Side-chain chemistry of a nanobody against a helical site on Fumarase D

The target was Fumarase D from Rouxiella, and the binder was a nanobody, a single antibody domain that reaches its target mainly through three loops, CDR1 to CDR3. The chosen site posed a mixed chemical problem. Its helices present greasy side chains, which favor close nonpolar contact, but acids and lysines sit among them, so a binder must cover the greasy surface without burying a charge unpaired or setting like charges together. All structures and binding outcomes reported here were calculated by a model; none was measured, and whether any design truly binds is unknown. Residues are numbered sequentially along each chain.

Target sequence: MSYEEPNALYAEACKLIGDTAFHFAVMGKETNKSEIADFLKSTLREKKESQQSVEKSLLYAIKLLEESFDNESKESKSAFEDKACQKK
Starting nanobody: EVQLVESGGGLVQPGGSLRLSCAASGGTFSSSDVGWFRQAPGKEREFVAAIWKFFGSTAYADSVKGRFTISADNSKNTAYLQMNSLKPEDTAVYYCAKIEGGILSDWGQGTLVTVSS

Modelled complex:
Amino acid sequence: MSYEEPNALYAEACKLIGDTAFHFAVMGKETNKSEIADFLKSTLREKKESQQSVEKSLLYAIKLLEESFDNESKESKSAFEDKACQKK
Amino acid sequence: EVQLVESGGGLVQPGGSLRLSCAASGGTFSSSDVGWFRQAPGKEREFVAAIWKFFGSTAYADSVKGRFTISADNSKNTAYLQMNSLKPEDTAVYYCAKIEGGILSDWGQGTLVTVSS
């Protein structure tokens, strides 16, 4: 049960998303919320298949991106805006 | 607040190898990603390699793929760049930088690598 620091977990999830976007950019890959979410989900699946522990920040990063898809259906924009990740 | 210090540069013949180190001091480095960049005389600084510590995976510029390997040792706050099969066009000052949330910071002072006969 998580009970420590929701803001710290949110910050770690945002860092993970930003780092993923950076690495996609240097590899020449498309850097949008859908591609980042797919990458993070594939990582989650690999960890579960290998019975590795799953970081809370990974789970939260996926949740934040999926929640922004729901909001995005109203506007169809703001892919990288980190609307789900509050700007620092 | 963290200071990065590159080391391991030097003069090497074509086809040779060098291992660069990027040591952190004055702060924590263990949770952040690291990137290596280089700047040749008269050119802009260019990306060389980066590591995703969270995933244990890496990215490389096309010009160095298969020849360079980036790694990190979190317990020593140090990242490494193993450079094999060096070519004259790899001659440059090599820099490391901290990557956190996709932002580059805390650049080191650089270490010179010269590949020449």

In the starting model, binder CDR2 supplied most of the greasy contact: Trp52 lay against target His23, Phe54 against Leu16, Glu55 and Leu58, Phe55 against Leu16, Phe39, Leu40 and Thr43, and Ala59 against Met27. Framework Phe47 touched Val26. In CDR3, Ile99 and Leu104 met Phe22, Glu100 formed a salt bridge with Lys15, and the backbones of Gly101 and Gly102 hydrogen-bonded to Asp19. CDR1 Asp33 sat near Asp19, an acid facing an acid. This was the first current lead.

The first design carried Val34→Ile/Gly56→Ser/Ser57→Glu, in CDR1 and CDR2. Its predicted binding was about the same, so the lead stayed unchanged. Residues 34 and 56 had no steady target contact before or after. Glu57 gained contact with target Phe39, where Ser57 had none, but this addition apparently brought no net benefit.

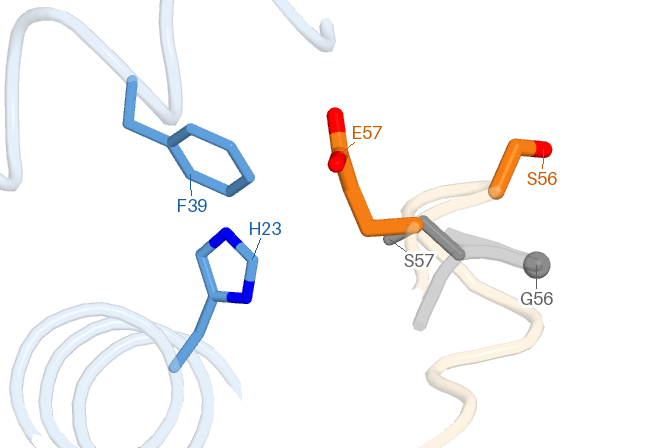
Close-up of Ser57→Glu and Gly56→Ser near target His23 and Phe39, with the old side chains gray, the new ones orange and the target blue. In every panel, a dashed line is a polar contact in that particular model; a bond that most other predictions lack is treated as absent in the text.

The next design combined Ser31→Ile/Ser32→Gly in CDR1 with Trp52→Phe/Phe54→Val in CDR2. It was predicted to bind about as well as the current lead, which was kept. Phe52 held His23 and added Phe22, while the smaller Val54 kept Leu16 but lost Glu55 and Leu58. Gain and loss may have offset each other; the CDR1 positions made no steady contact either way.

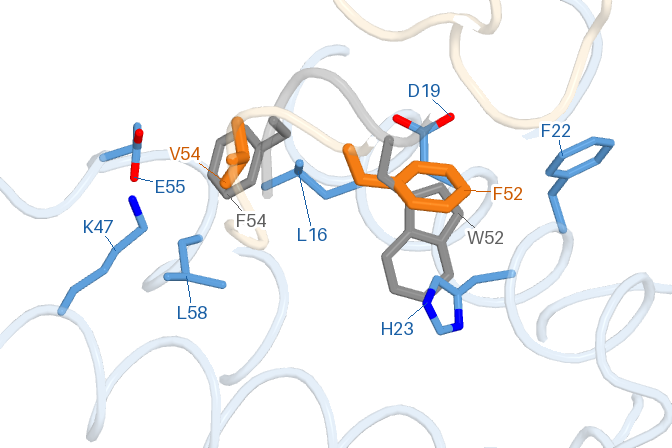
Close-up of Trp52→Phe and Phe54→Val near target Leu16, Phe22, His23 and Leu58.

Phe54→Gln/Phe55→His/Ile99→Thr/Gly101→Tyr spanned CDR2 and CDR3. The modelled interaction got much weaker, and the lead stood. Three of these residues had made greasy contacts, with Leu16 and Phe39 on one side and Phe22 on the other, and the fourth had given a backbone hydrogen bond to Asp19. The model found no reliable placement for the variant. More polar side chains probably suited the greasy patches poorly, though the four effects cannot be separated.

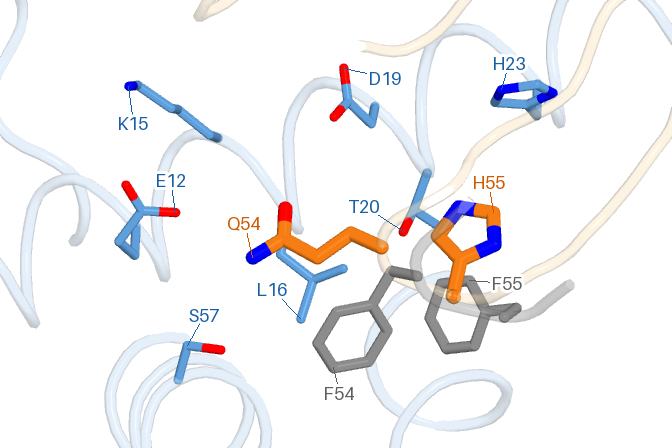
Close-up of Phe55→His and Phe54→Gln, laid onto the earlier design's pose, near target Leu16, Asp19 and His23.

Asp33→Asn/Trp52→Phe/Ser57→Glu followed, in CDR1 and CDR2. This design was predicted to bind better and became the current lead, carrying all three replacements. Asn33 formed a hydrogen bond to Asp19 where Asp33 had placed a like charge; Phe52 touched Phe22 as well as His23; Glu57 reached Phe39. Removing the clash of charges is a plausible reason, but no variant isolated it.

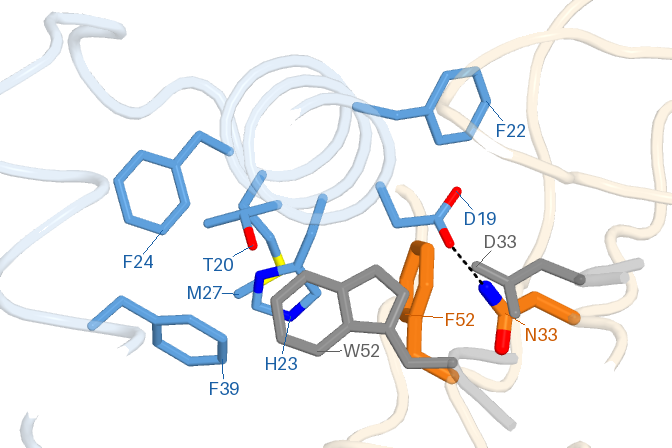
Close-up of Trp52→Phe and Asp33→Asn near target Asp19, Phe22, His23 and Phe39.

Onto that lead went Phe55→Trp in CDR2 and Ile99→Glu/Gly102→Thr/Ile103→Val in CDR3. Predicted binding was far weaker, and the lead was retained. Phe55 had covered Leu16, Asp19, Thr20, Phe39 and Leu40, Ile99 had touched Phe22, and Gly102 had hydrogen-bonded to Asp19 through its backbone. No trustworthy pose emerged for the variant. An acid in place of Ile99, against an aromatic ring, was a likely liability.

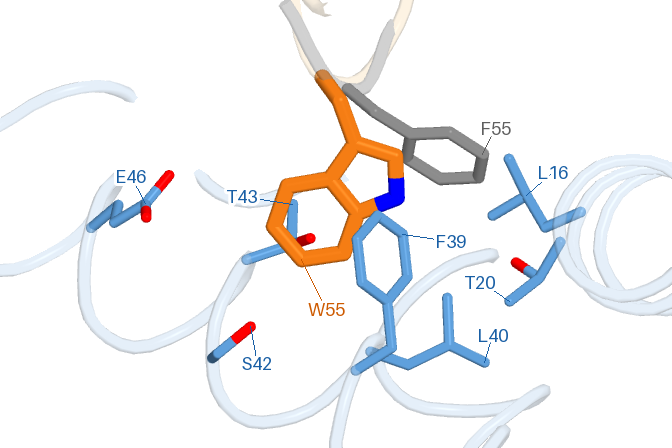
Close-up of Phe55→Trp, laid onto the earlier design's pose, near target Leu16, Thr20, Phe39 and Leu40.

Phe54→Val/Phe55→Leu/Gly56→Ser in CDR2 were joined by Ile103→Thr in CDR3. The modelled interaction got stronger, and all four replacements passed into the new current lead. Val54 kept Leu16 and Glu55, gave up its contact with Leu58, and gained a backbone hydrogen bond to Lys47. Leu55 still covered Leu16, Thr20 and Phe39, Ser56 came marginally near Lys47 and Gln52, and residue 103 stayed out of contact. Glu57 now lay near Glu46, an unfavorable pairing. Smaller greasy side chains may have fitted better here, although the credit is shared.

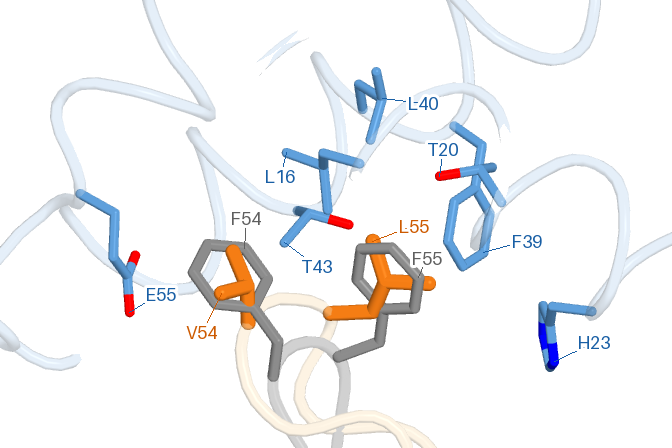
Close-up of Phe55→Leu and Phe54→Val near target Leu16, Thr20, Phe39 and Glu55.

The following design held Thr58→Asn/Ala59→Ser in CDR2 and Gly101→Ser/Leu104→Tyr in CDR3. It was predicted to bind far worse, leaving the lead in place. Ser59 exchanged contact with Met27 for a hydrogen bond to His23. Ser101 kept its backbone bond to Asp19 and Tyr104 still touched Phe22, but the backbone bonds of Val54 to Lys47 and Gly102 to Asp19 disappeared. Those two losses may have contributed.

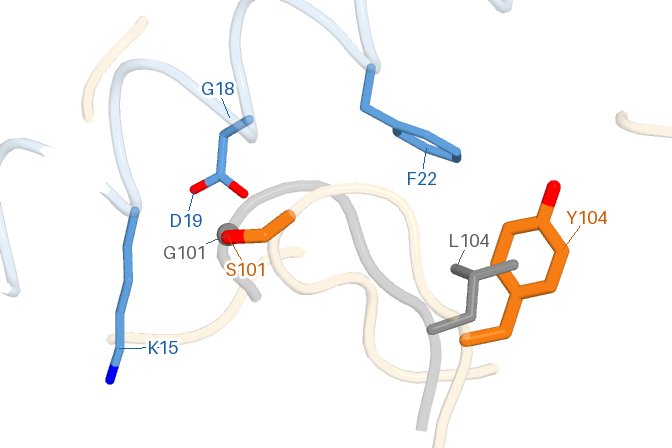
Close-up of Gly101→Ser and Leu104→Tyr near target Lys15, Gly18, Asp19 and Phe22.

Val54→Thr/Ser56→Phe/Ala59→Phe in CDR2 were tested with Glu100→Tyr in CDR3. Predicted binding fell sharply, and the lead remained. In the lead, Val54 touched Leu16, Ala59 touched Met27, and Glu100 paired with Lys15. The model could not place the variant reliably. Tyrosine carries no negative charge to match Lys15, so loss of the salt bridge may have been part of the cost.

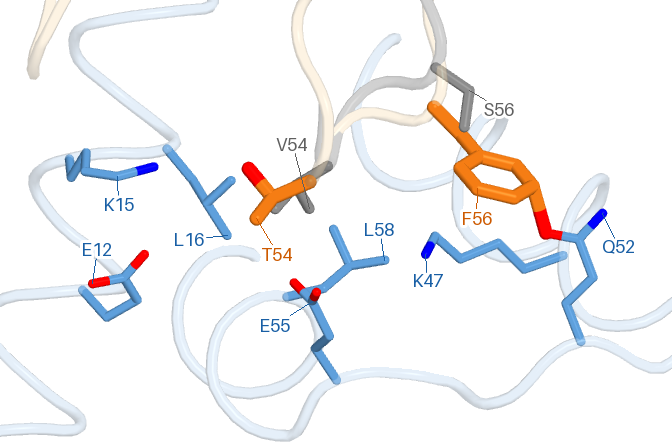
Close-up of Val54→Thr and Ser56→Phe near target Leu16, Lys47, Gln52 and Glu55.

Ala59→Val/Ile99→His/Gly102→Val changed one CDR2 and two CDR3 positions. The modelled interaction became far weaker, with no change of lead. Ala59 had rested on Met27, Ile99 on Phe22, and Gly102 had bonded to Asp19 through its backbone; the new pose was unreliable. Histidine is more polar than isoleucine, which may have suited Phe22 less well.

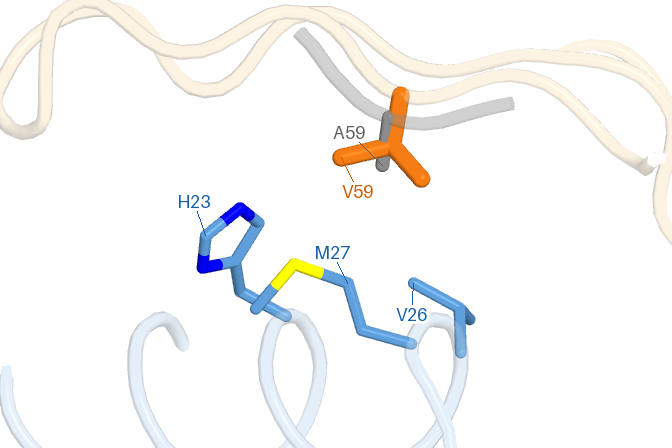
Close-up of Ala59→Val near target His23, Val26 and Met27.

Asn33→Tyr/Phe52→Tyr/Leu55→Trp/Gly101→Ser touched all three loops. This design was predicted to bind far worse, and the lead was kept. It replaced Asn33 and Gly101, both hydrogen-bonded to Asp19, along with Phe52 on Phe22 and His23 and Leu55 on Leu16 and Phe39. No dependable placement was obtained. Added bulk at residues 33 and 55 may have been hard to accommodate.

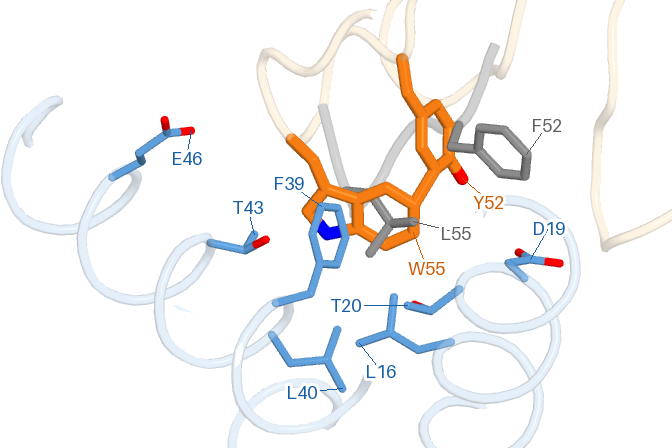
Close-up of Leu55→Trp and Phe52→Tyr near target Leu16, Asp19, Phe39 and Leu40.

Val34→Ile in CDR1 came with Phe52→Trp/Leu55→Phe/Glu57→Asp in CDR2. Predicted binding was much weaker, so the lead stood. Trp52 kept contact with Asp19, Phe22 and His23; Phe55 lost Leu16 but touched Asp19, Thr20 and Phe39. Asp57, shorter than Glu57, lost Phe39 and only grazed His23. These modest changes do not fully explain so large a drop.

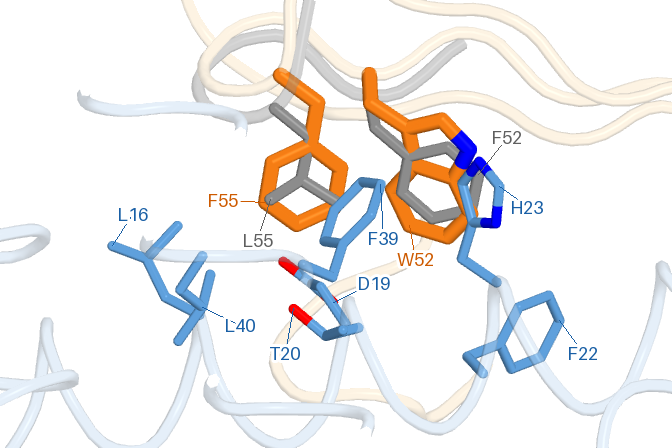
Close-up of Leu55→Phe and Phe52→Trp near target Leu16, Asp19, Phe22 and Phe39.

Phe52→Trp in CDR2 was then paired with Gly101→Arg/Gly102→Leu in CDR3. The modelled interaction weakened greatly, and the lead was unchanged. Both glycines had offered backbone hydrogen bonds to Asp19, and the variant had no reliable pose. Large side chains at two adjacent glycines may have disturbed that close approach.

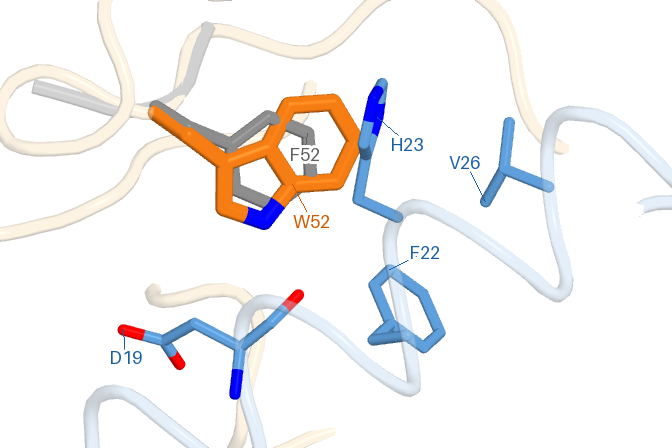
Close-up of Phe52→Trp near target Asp19, Phe22, His23 and Val26.

Phe52→Leu/Glu57→Tyr in CDR2 and Leu104→Ala in CDR3 made up the next design. It was predicted to bind far worse than the current lead, which stayed. Leu52 lost Phe22 and only brushed Asp19 and His23, Ala104 lost Phe22, and Ala59 lost Met27. Tyr57 kept His23 and Phe39, Phe47 gained Phe22, and Ser56 gained a hydrogen bond to Lys47. The smaller side chains at 52 and 104 probably covered too little greasy surface.

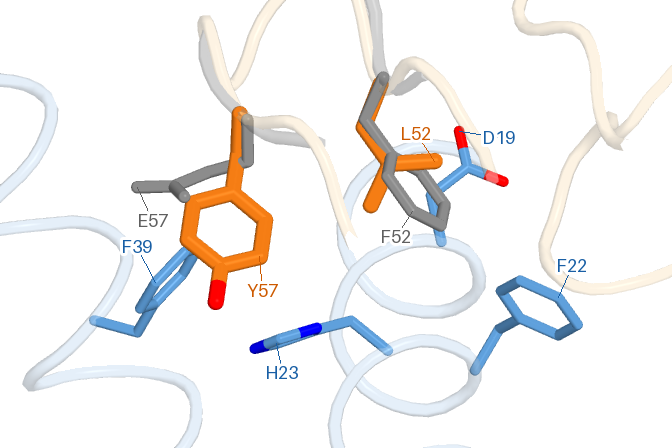
Close-up of Phe52→Leu and Glu57→Tyr near target Asp19, Phe22, His23 and Phe39.

Val54→Asp/Leu55→Asn in CDR2 accompanied Ile99→Phe in CDR3. Predicted binding was far weaker, and the lead held. Val54 and Leu55 had both covered Leu16, and Ile99 had met Phe22; the variant could not be placed with confidence. A charged and a polar side chain were likely poor substitutes on the greasy surface around Leu16.

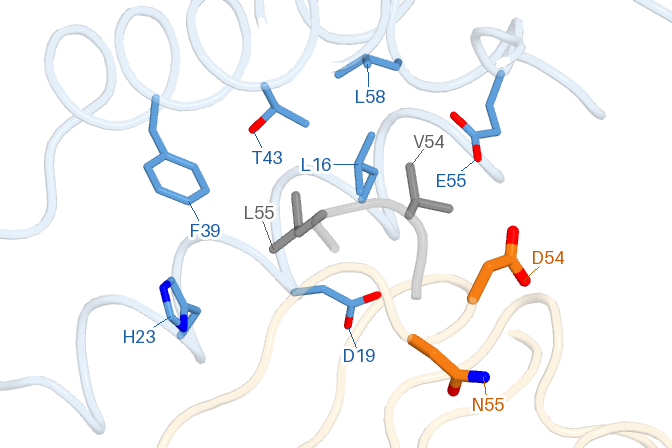
Close-up of Leu55→Asn and Val54→Asp, laid onto the earlier design's pose, near target Leu16, Phe39, Glu55 and Leu58.

Leu55→Val in CDR2 was combined with Gly101→Ile/Gly102→Lys in CDR3. The design was predicted to bind much worse, so nothing was carried forward. Leu55 had covered Leu16, Thr20 and Phe39, and the glycines had bonded to Asp19; again no firm pose resulted. Since valine is also greasy, the bulk added at the glycines is the likelier problem, though this was not isolated.

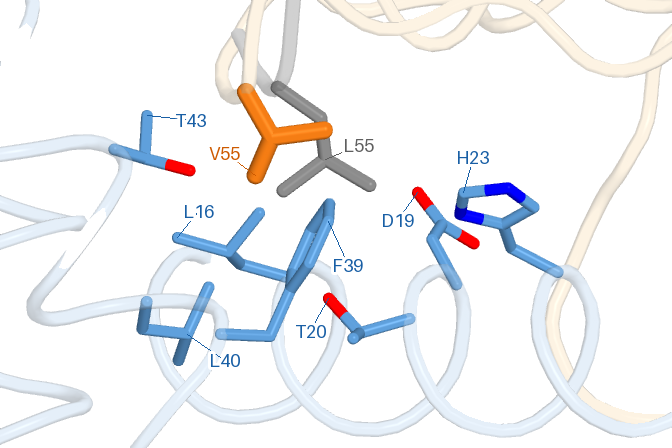
Close-up of Leu55→Val near target Leu16, Thr20, Phe39 and Leu40.

Phe29→Ser/Ser30→Gly in CDR1, Lys53→His in CDR2 and Ser105→Asn in CDR3 formed the next design. It was predicted to bind better, and all four replacements entered the new current lead. None of these residues made steady target contact before or after, so the contacts offer no explanation.

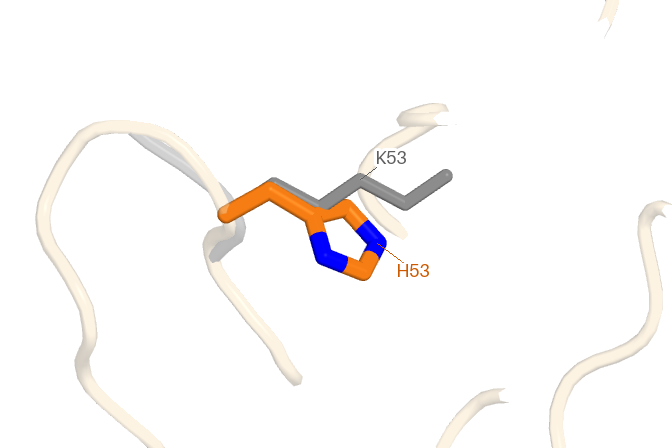
Close-up of Lys53→His, with no target residue close enough to be drawn.

Val54→Ala/Leu55→Pro in CDR2 were joined by Gly101→Ala in CDR3. The modelled interaction got far weaker, and the lead was kept. Val54 had touched Leu16 and Glu55 and bonded to Lys47 through its backbone, Leu55 had covered Leu16 and Phe39, and Gly101 had bonded to Asp19. The variant's pose was not dependable. Alanine offers less greasy surface than valine, which may have hurt.

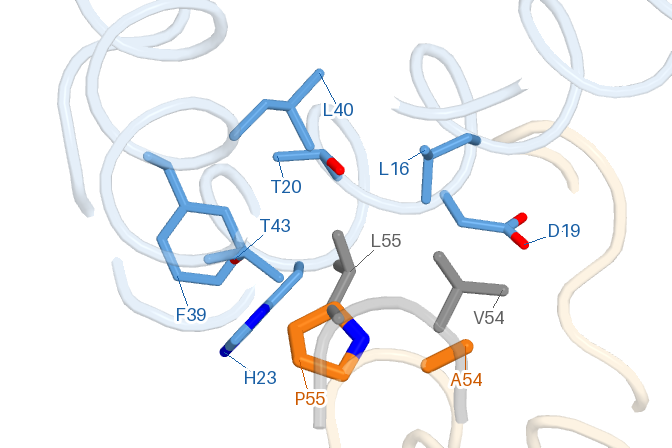
Close-up of Leu55→Pro and Val54→Ala near target Leu16, Thr20, Phe39 and Leu40.

Leu55→Pro in CDR2 was tried with Gly101→Asn/Gly102→Tyr/Leu104→Tyr in CDR3. Predicted binding was again much weaker, and the lead did not change. The replaced residues had covered Leu16, Phe39 and Phe22 and supplied both backbone bonds to Asp19. No reliable placement was found; bulk at the glycines is one possible cause among several.

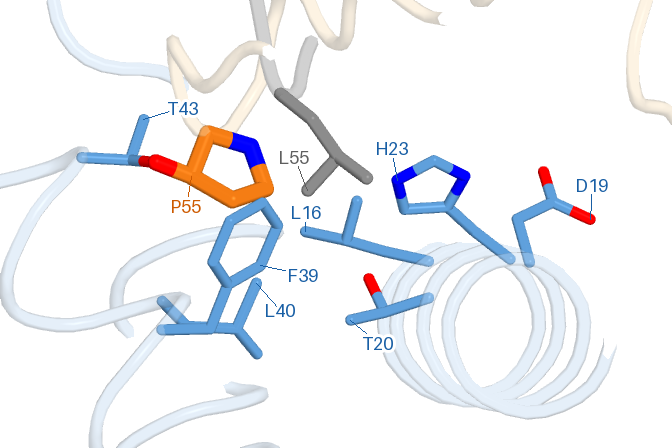
Close-up of Leu55→Pro near target Leu16, Asp19, Phe39 and Leu40.

The best design overall was therefore the one that introduced Phe29→Ser/Ser30→Gly/Lys53→His/Ser105→Asn on top of the earlier gains. It was predicted to bind far better than the starting nanobody, through a confidently modelled interface in which Ser56 also hydrogen-bonded to Lys47.

Final nanobody: EVQLVESGGGLVQPGGSLRLSCAASGGTSGSSNVGWFRQAPGKEREFVAAIFHVLSETAYADSVKGRFTISADNSKNTAYLQMNSLKPEDTAVYYCAKIEGGTLNDWGQGTLVTVSS

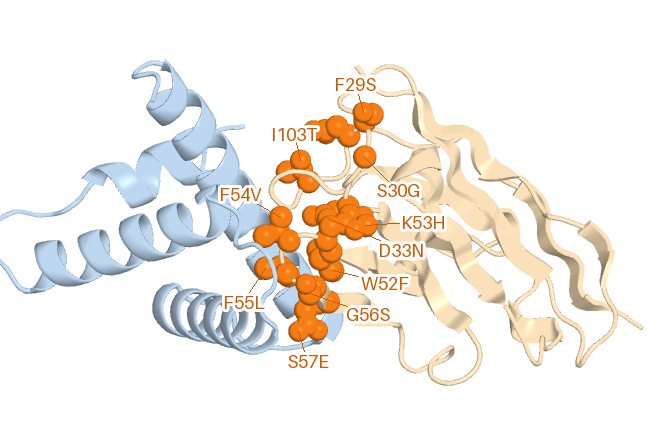
The whole final complex, with the target pale blue, the binder pale orange and the side chains that differ from the start shown as orange spheres.

Taken together, the predictions favor a binder that covers this site's greasy helices with side chains of moderate size and meets its charges with matching partners. At binder position 33, neutral Asn facing Asp19 was favored over Asp. Position 52 favored Phe, against Phe22 and His23; designs that put Trp, Tyr or Leu there in later leads all fared worse. Positions 54 and 55 favored Val and Leu over Leu16 and Phe39, whereas polar, charged or proline replacements appeared only in weaker designs. Glu57 was retained for its contact with Phe39 despite lying near Glu46. Small Ala59 against Met27, and Ile99 and Leu104 against Phe22, were never improved upon. Glu100 suited Lys15, and Gly101 and Gly102 suited Asp19 through their backbones; every design that replaced either glycine was predicted to be far weaker. Charge or strong polarity on the greasy patches, and side chains at the paired glycines, are therefore best avoided. These lessons remain tentative, because replacements were always tested in groups, and the benefit of the last four, made away from the contacts, remains unexplained.